The starting design was a 64-residue minibinder that laid two helices against a DUF302 domain-containing protein from Actinomycetota. All structures and binding outcomes here were predicted by computer, not measured.

Target sequence: MNGPVVAEIPGSVADAARRLEQELAGKGIQLFATIDHAAGARAAGLELADEVVLVFGNPAVGTVLMQSEPAVGLDLPLRMLIWDDGGQTRVAYHDPRGLADTYGLSADTVVLDRLNGLLNGLAEALRS

Starting design: SERELRRVLRMMRALERWFRRAEERREEAAGGESEEERERAEAEVEFNLEIYEGLREKAIELAQ

The two are predicted to dock like this:
Amino acid sequence: MNGPVVAEIPGSVADAARRLEQELAGKGIQLFATIDHAAGARAAGLELADEVVLVFGNPAVGTVLMQSEPAVGLDLPLRMLIWDDGGQTRVAYHDPRGLADTYGLSADTVVLDRLNGLLNGLAEALRS
Amino acid sequence: SERELRRVLRMMRALERWFRRAEERREEAAGGESEEERERAEAEVEFNLEIYEGLREKAIELAQ
């Protein structure tokens, strides 16, 4: 099983999250939720270095995939994790092409390839 | 295969329906949206068109 794609990016977690939101908006990709894990830890009386998940997607594309295989909805919408690793901000995501094997979508990889291109492009934009 | 082609064509038709609804929404807004809202909507259309064109190319390949 392959692990997530991980990249180092400049700036704070908050700066990276703001830039990701801007990139998503510029690409017409809907941001569904932001989950602030560090805030959650503080609410529970615990400590965690900055860590946030952005949950985003394209409803039309997600619907096309789920019409092909409803079970893929367990792994949609897409997500990116941004966290502070000892002073170094990192971003991670799962390569969506893995969904082809998991859900029997291998015959129609055009959509999954495009989603991988989106995630890779977002990560690259954060690096610059 | 014929099965693959049918799946690709189904995806294309779903996106065609989405494009029609996107056009209807734009007409209903009739200039009442902000520039930012319009730009996001246009970017969304562009993203989906790229997927559609990839599917179209695949359909042509499968039909040969």

On the binder's first helix, R7 formed a salt bridge with target D108 and R10 hydrogen-bonded to target S68. M11 and L15 met target V64, and W18 rested on target A60. On the second helix, R40, A43 and E44 lay along target A25, K27 and G28. F47 sat against target I29, N58 and L118, N48 hydrogen-bonded to target N58, I51 met target R114, and L55 and K58 covered target V110.

## Round 1: A43T and E44S

The second-helix mutations A43T and E44S were evaluated together, and the result was a far looser predicted binder than the parent, meaning the best design so far. The original residues had touched target K27 and G28, but the mutant could not be placed reliably on the target. Both replacements favor helices less, which may have contributed.

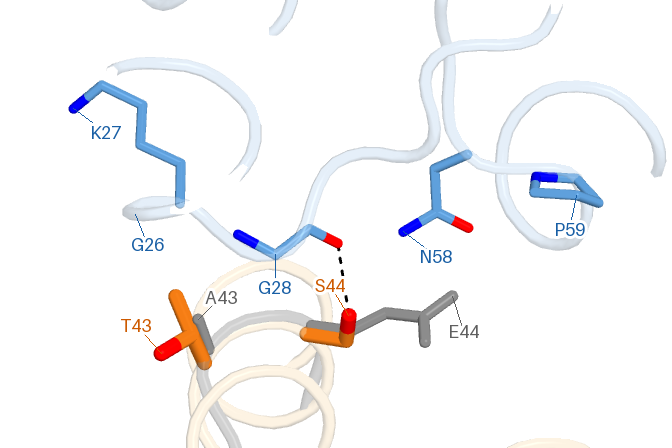
A43T and E44S near target K27, G28 and N58, with old side chains gray, new ones orange and target residues blue. Dashes in these pictures mark polar contacts in a single prediction; the text follows the consensus of the predictions, so the two can differ.

## Round 2: E44R

For predicted binding, E44R was harmful. Arginine lay against target loop residue G28 just as glutamate had, so the contacts did not explain the loss. A positive charge may have been unwelcome near target K27.

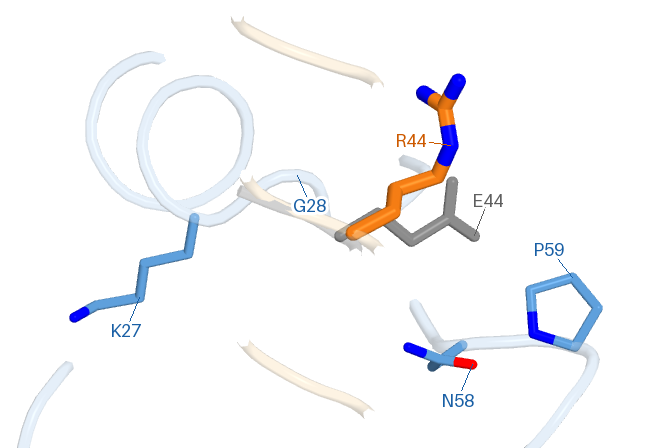
E44R beside target K27, G28, N58 and P59.

## Round 3: M11Q and W18F

Together, M11Q and W18F on the first helix seemed to enhance modelled affinity. Q11 kept methionine's contact with target V64 and added hydrogen bonds to target D108 and the backbone of target A107. F18 rested on target A60 as tryptophan had, and binder R7 gained contact with target S68. An amide plausibly suited the polar groups of the target loop, although neither mutation was tested alone. The double mutant became the parent.

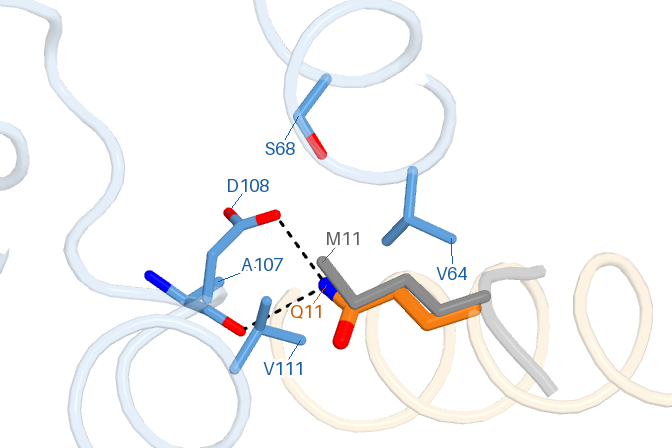
M11Q among target V64, S68, A107 and D108.

## Round 4: G54D

In this binder, G54D did not appreciably alter predicted binding. Glycine on the second helix had only grazed target V110, whereas aspartate formed a salt bridge with target R114. The cost of drawing both charges away from water may have offset their attraction. G54 stayed.

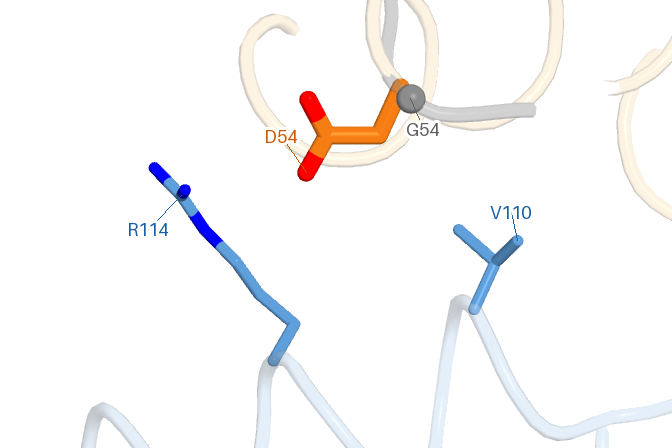
G54D with target V110 and R114.

## Round 5: A14V

A14V gave a tighter predicted binder than the parent. Alanine on the first helix had scarcely reached target V64 and Q67, while valine settled against V64, probably burying more nonpolar surface. Binder Q11 traded its hydrogen bond to target D108 for a packing contact, and binder R7 left target S68. V14 was carried forward.

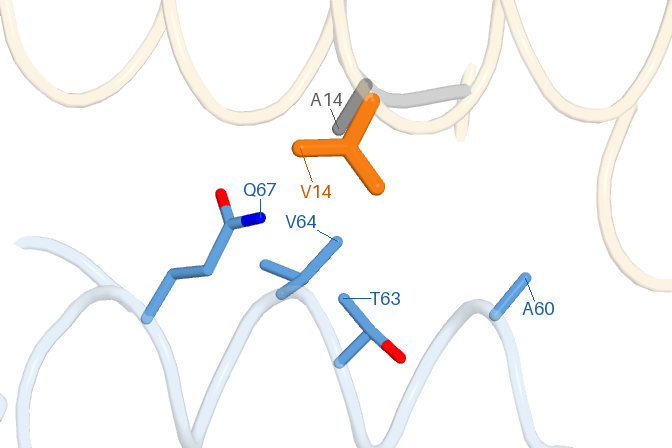
A14V facing target A60, T63, V64 and Q67.

## Round 6: V14G and R40I

For computed binding, pairing V14G with R40I was very harmful. Glycine gave up the contact with target V64, while I40, like arginine in the parent, only brushed target A25 and G28. Binder Q11 also shifted its hydrogen bond from target A107 to D108. Lost packing and a more flexible first helix were plausible causes, though R40I could not be cleared.

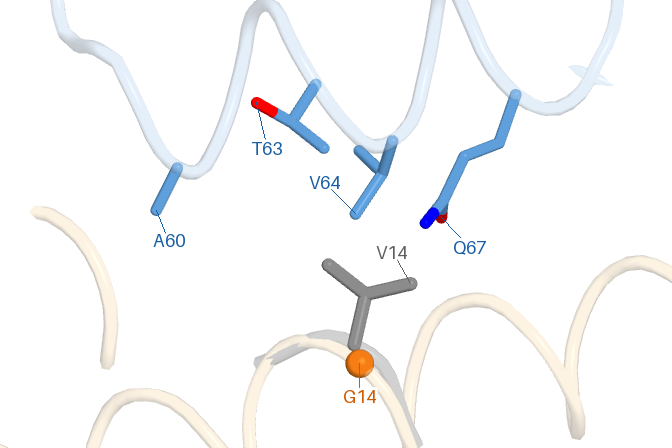
V14G opposite target A60, T63, V64 and Q67.

## Round 7: G54D

On the parent carrying V14, G54D seemed to leave predicted affinity intact. A faint contact with target V110 again gave way to a salt bridge with target R114. Meanwhile binder F47 lost target R114 and binder I51 lost target V61, perhaps cancelling any benefit. The mutation was not kept.

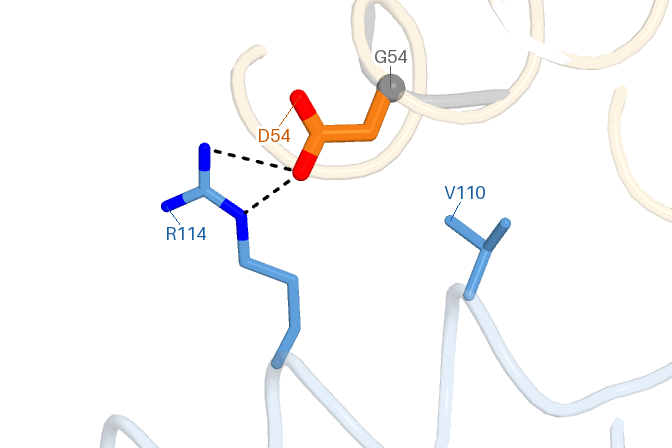
G54D alongside target V110 and R114.

## Round 8: F47W

On the second helix, F47W reduced predicted binding. Phenylalanine had touched target I29, N58, R114 and L118. Tryptophan kept the last three but exchanged I29 for target V61, which binder I51 then lost. The larger ring apparently fitted this site less well and may have displaced its neighbor.

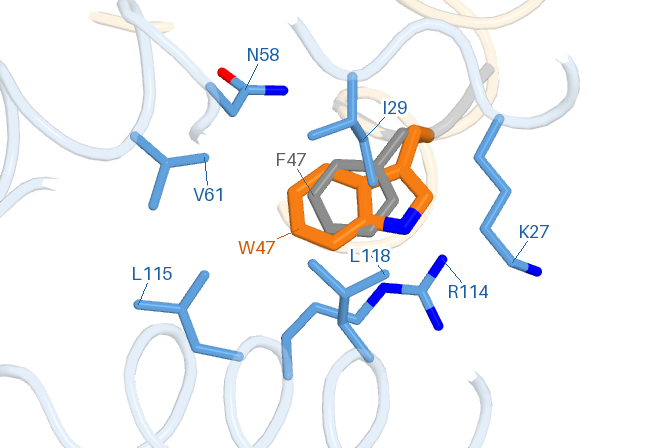
F47W among target I29, N58, V61, R114 and L118.

## Round 9: V14I

With V14I, the design was predicted to bind about as tightly as the parent. Isoleucine retained target V64 and also reached target Q67. Covering V64 seemed to be what counted, with little to gain from an extra carbon beside a polar residue. V14 remained.

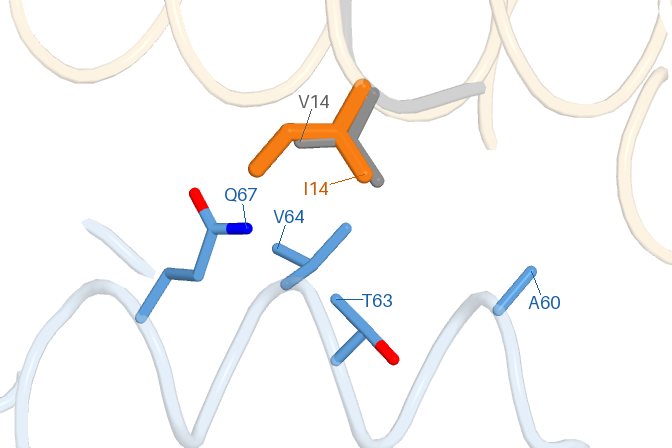
V14I near target T63, V64 and Q67.

## Round 10: E44P

For modelled binding, E44P was severely harmful. Proline still touched target G28, so the likely trouble lay in the binder's backbone. Proline lacks the amide hydrogen that a helix needs, and here it sat one turn from binder F47 and N48.

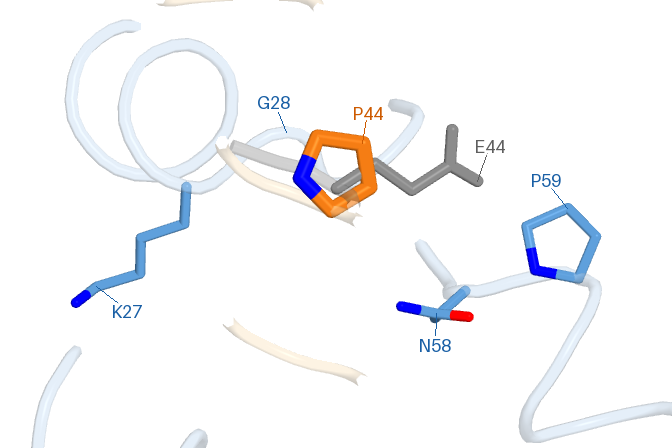
E44P next to target K27, G28, N58 and P59.

## Round 11: R40F

R40F appeared to enhance predicted affinity. Arginine had only skimmed target A25 and G28, whereas phenylalanine packed against both and extended to target I29 and Q30. A flat, uncharged ring probably suited this stretch, where a target helix runs through a short loop into a strand and small residues leave room for close approach. This design became the parent.

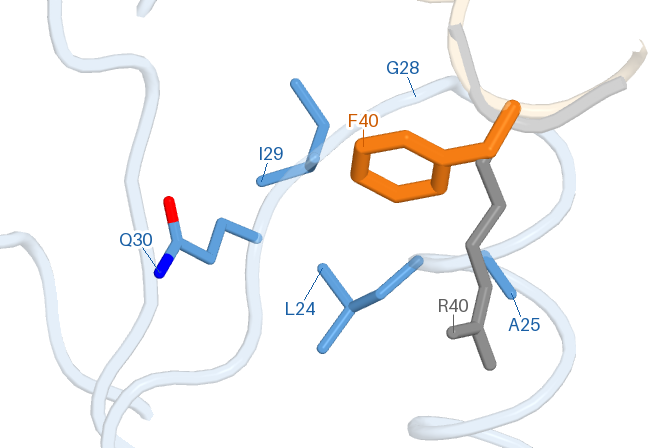
R40F against target A25, G28, I29 and Q30.

## Round 12: Q11M and F40W

In this binder, Q11M with F40W reduced computed binding. Methionine still touched target V64 and D108 but could not replace glutamine's hydrogen bond to the target A107 backbone. W40 met the same four target residues as F40. The missing bond offered an explanation consistent with round 3, but the bulkier ring may also have carried a cost.

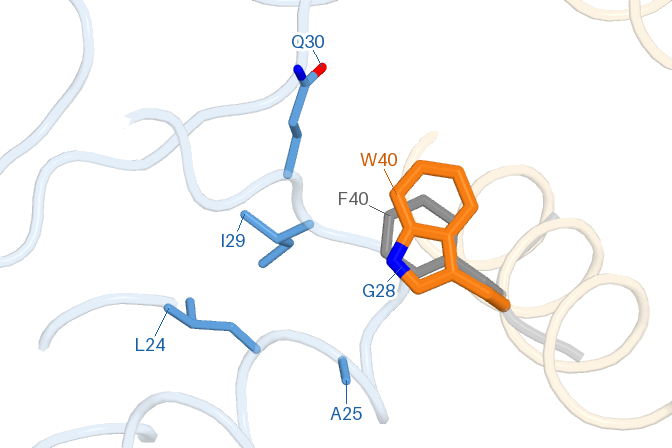
F40W over target A25, G28, I29 and Q30.

## Round 13: K58A

K58A produced a design expected to bind about as tightly as the parent. Lysine, late in the second helix, had leaned on target V110, and alanine hardly reached it. That contact seemed dispensable, possibly because binder L55 also covered V110. The parent kept K58.

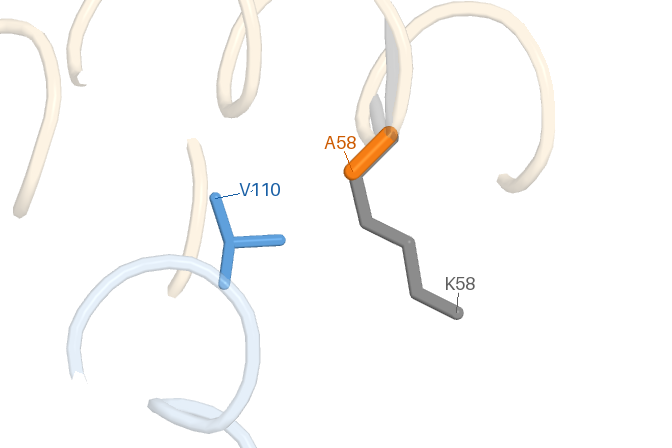
K58A beside target V110.

## Round 14: E44D

For predicted binding, E44D was detrimental. The shorter acid left target G28 and hydrogen-bonded to target N58. Binder F47 gained target V61, and binder Q11 swapped packing for a hydrogen bond at target D108. Negative charge alone was evidently insufficient, and glutamate's reach or stronger helix preference may have mattered.

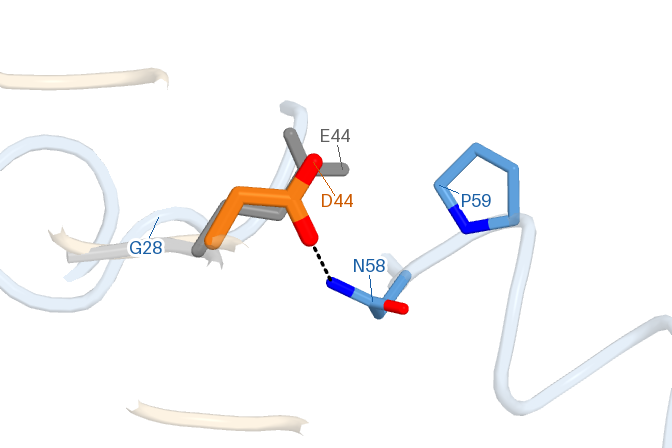
E44D with target G28, N58 and P59.

## Round 15: Q11R

Q11R seemed to diminish modelled affinity sharply. Arginine kept target V64, hydrogen-bonded to target S68 and formed a salt bridge with target D108, but lost the bond to the target A107 backbone. This suggested that a neutral amide fitted to the loop was worth more than the new polar contacts of a long, charged side chain.

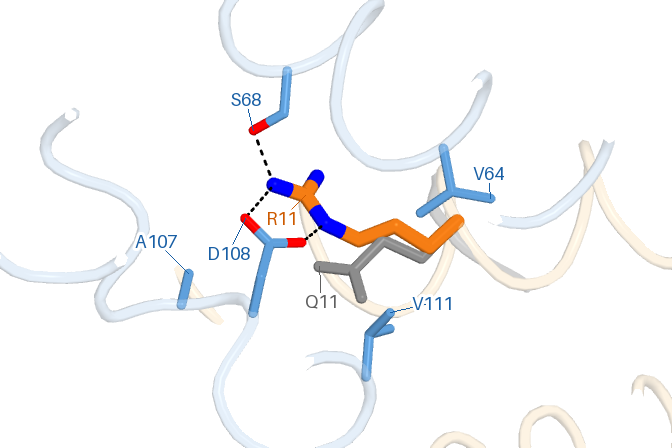
Q11R amid target V64, S68, A107 and D108.

## Round 16: G54D

In the parent carrying F40, G54D left predicted binding essentially unchanged. Aspartate once more paired with target R114 in place of glycine's glancing contact with target V110, while binder L15 lost target V64. The salt bridge had now brought no net gain in three different parents, and G54 was retained.

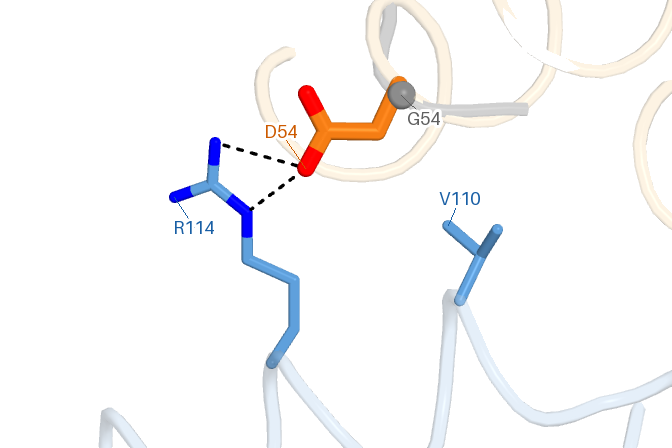
G54D near target V110 and R114.

## Round 17: F18M

F18M yielded a looser predicted binder than the parent. Methionine still met target A60, but binder L15 lost target V64, and binder Q11 went from packing against target D108 to hydrogen-bonding with it. A rigid ring may have seated the first helix better than a flexible chain.

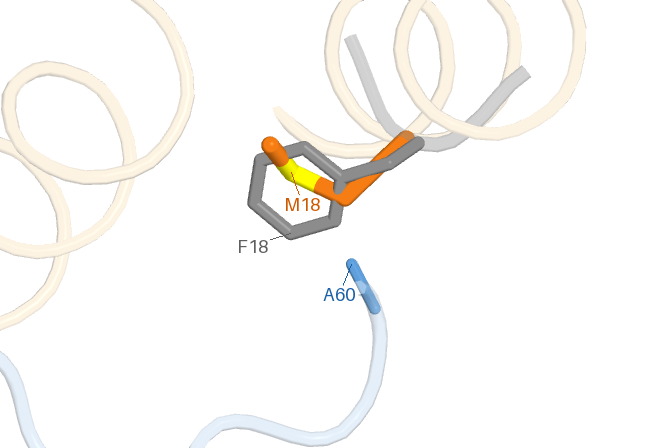
F18M facing target A60.

## Round 18: E50V and K58Y

For computed binding, E50V with K58Y was harmful. Valine replaced glutamate's salt bridge to target R114 with simple packing, while tyrosine lay on target V110 as lysine had. Across on the first helix, Q11 moved its hydrogen bond from target A107 to D108. The lost charge pair was a reasonable suspect, but the two mutations were not separated.

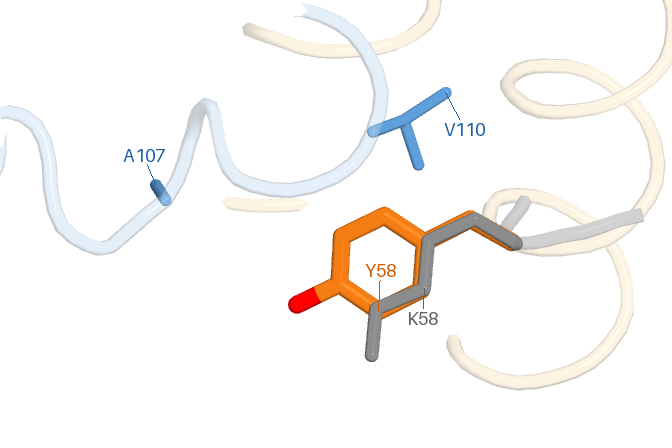
K58Y near target A107 and V110.

## Round 19: F47V

In this binder, F47V greatly reduced predicted binding. Phenylalanine had spanned target I29, N58 and L118, whereas valine reached only target K27. The small side chain probably left a largely nonpolar site unfilled, and a new contact between binder V14 and target T63 did not compensate.

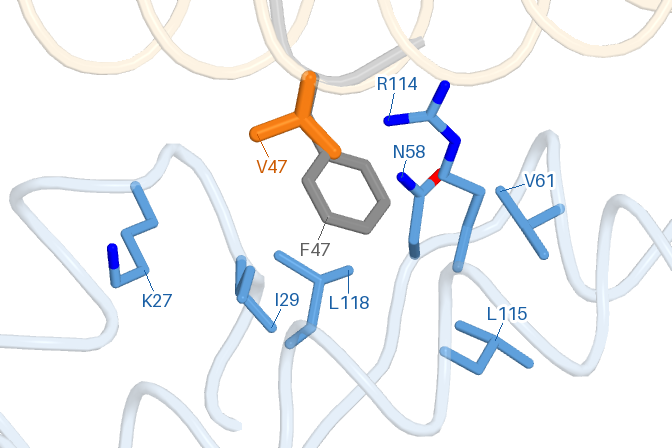
F47V with target K27, I29, N58 and L118.

## The final design and what the target favors

The best design came from round 11. It carried M11Q, A14V, W18F and R40F, had a confidently modelled interface, and was predicted to bind far better than the start.

Final design: SERELRRVLRQMRVLERFFRRAEERREEAAGGESEEEREFAEAEVEFNLEIYEGLREKAIELAQ

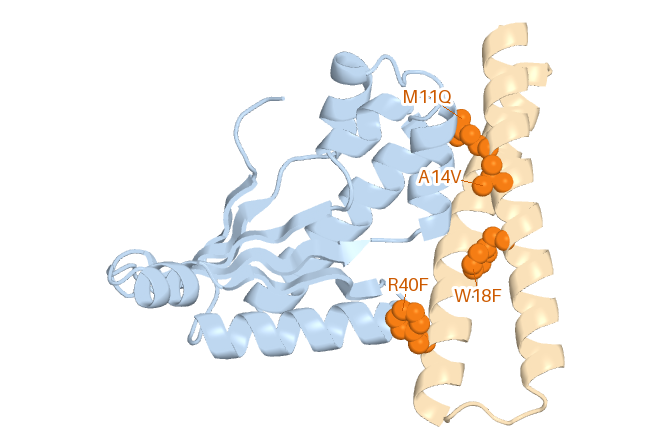
The final complex, with the target pale blue, the binder pale orange and the side chains from M11Q, A14V, W18F and R40F as orange spheres.

On the binder's first helix, the predictions favored glutamine at position 11, touching target V64 and bonding to the target A107 backbone, although its advantage over methionine was seen only in paired mutations. They also favored valine or isoleucine at 14 against target V64, and phenylalanine over methionine at 18 against target A60.

On the second helix, they favored phenylalanine at 40, across target A25 and G28 to Q30, and at 47, against target I29, N58 and L118, where both a larger and a smaller side chain fared worse. Glutamate was the best residue tried at 44, and the salt bridge from E50 to target R114 seemed worth keeping, on weaker evidence. Binder R7, L15, N48, I51 and L55 also contacted the target but were never varied.

The predictions argued against arginine at 11 and against arginine, aspartate or especially proline at 44. Glycine at 14 and the A43T and E44S pair also warranted caution, though their evidence came from double mutants. G54D and K58A made little difference. Overall, predicted binding rewarded well-sized nonpolar side chains and a well-placed amide, while newly added salt bridges brought no gain.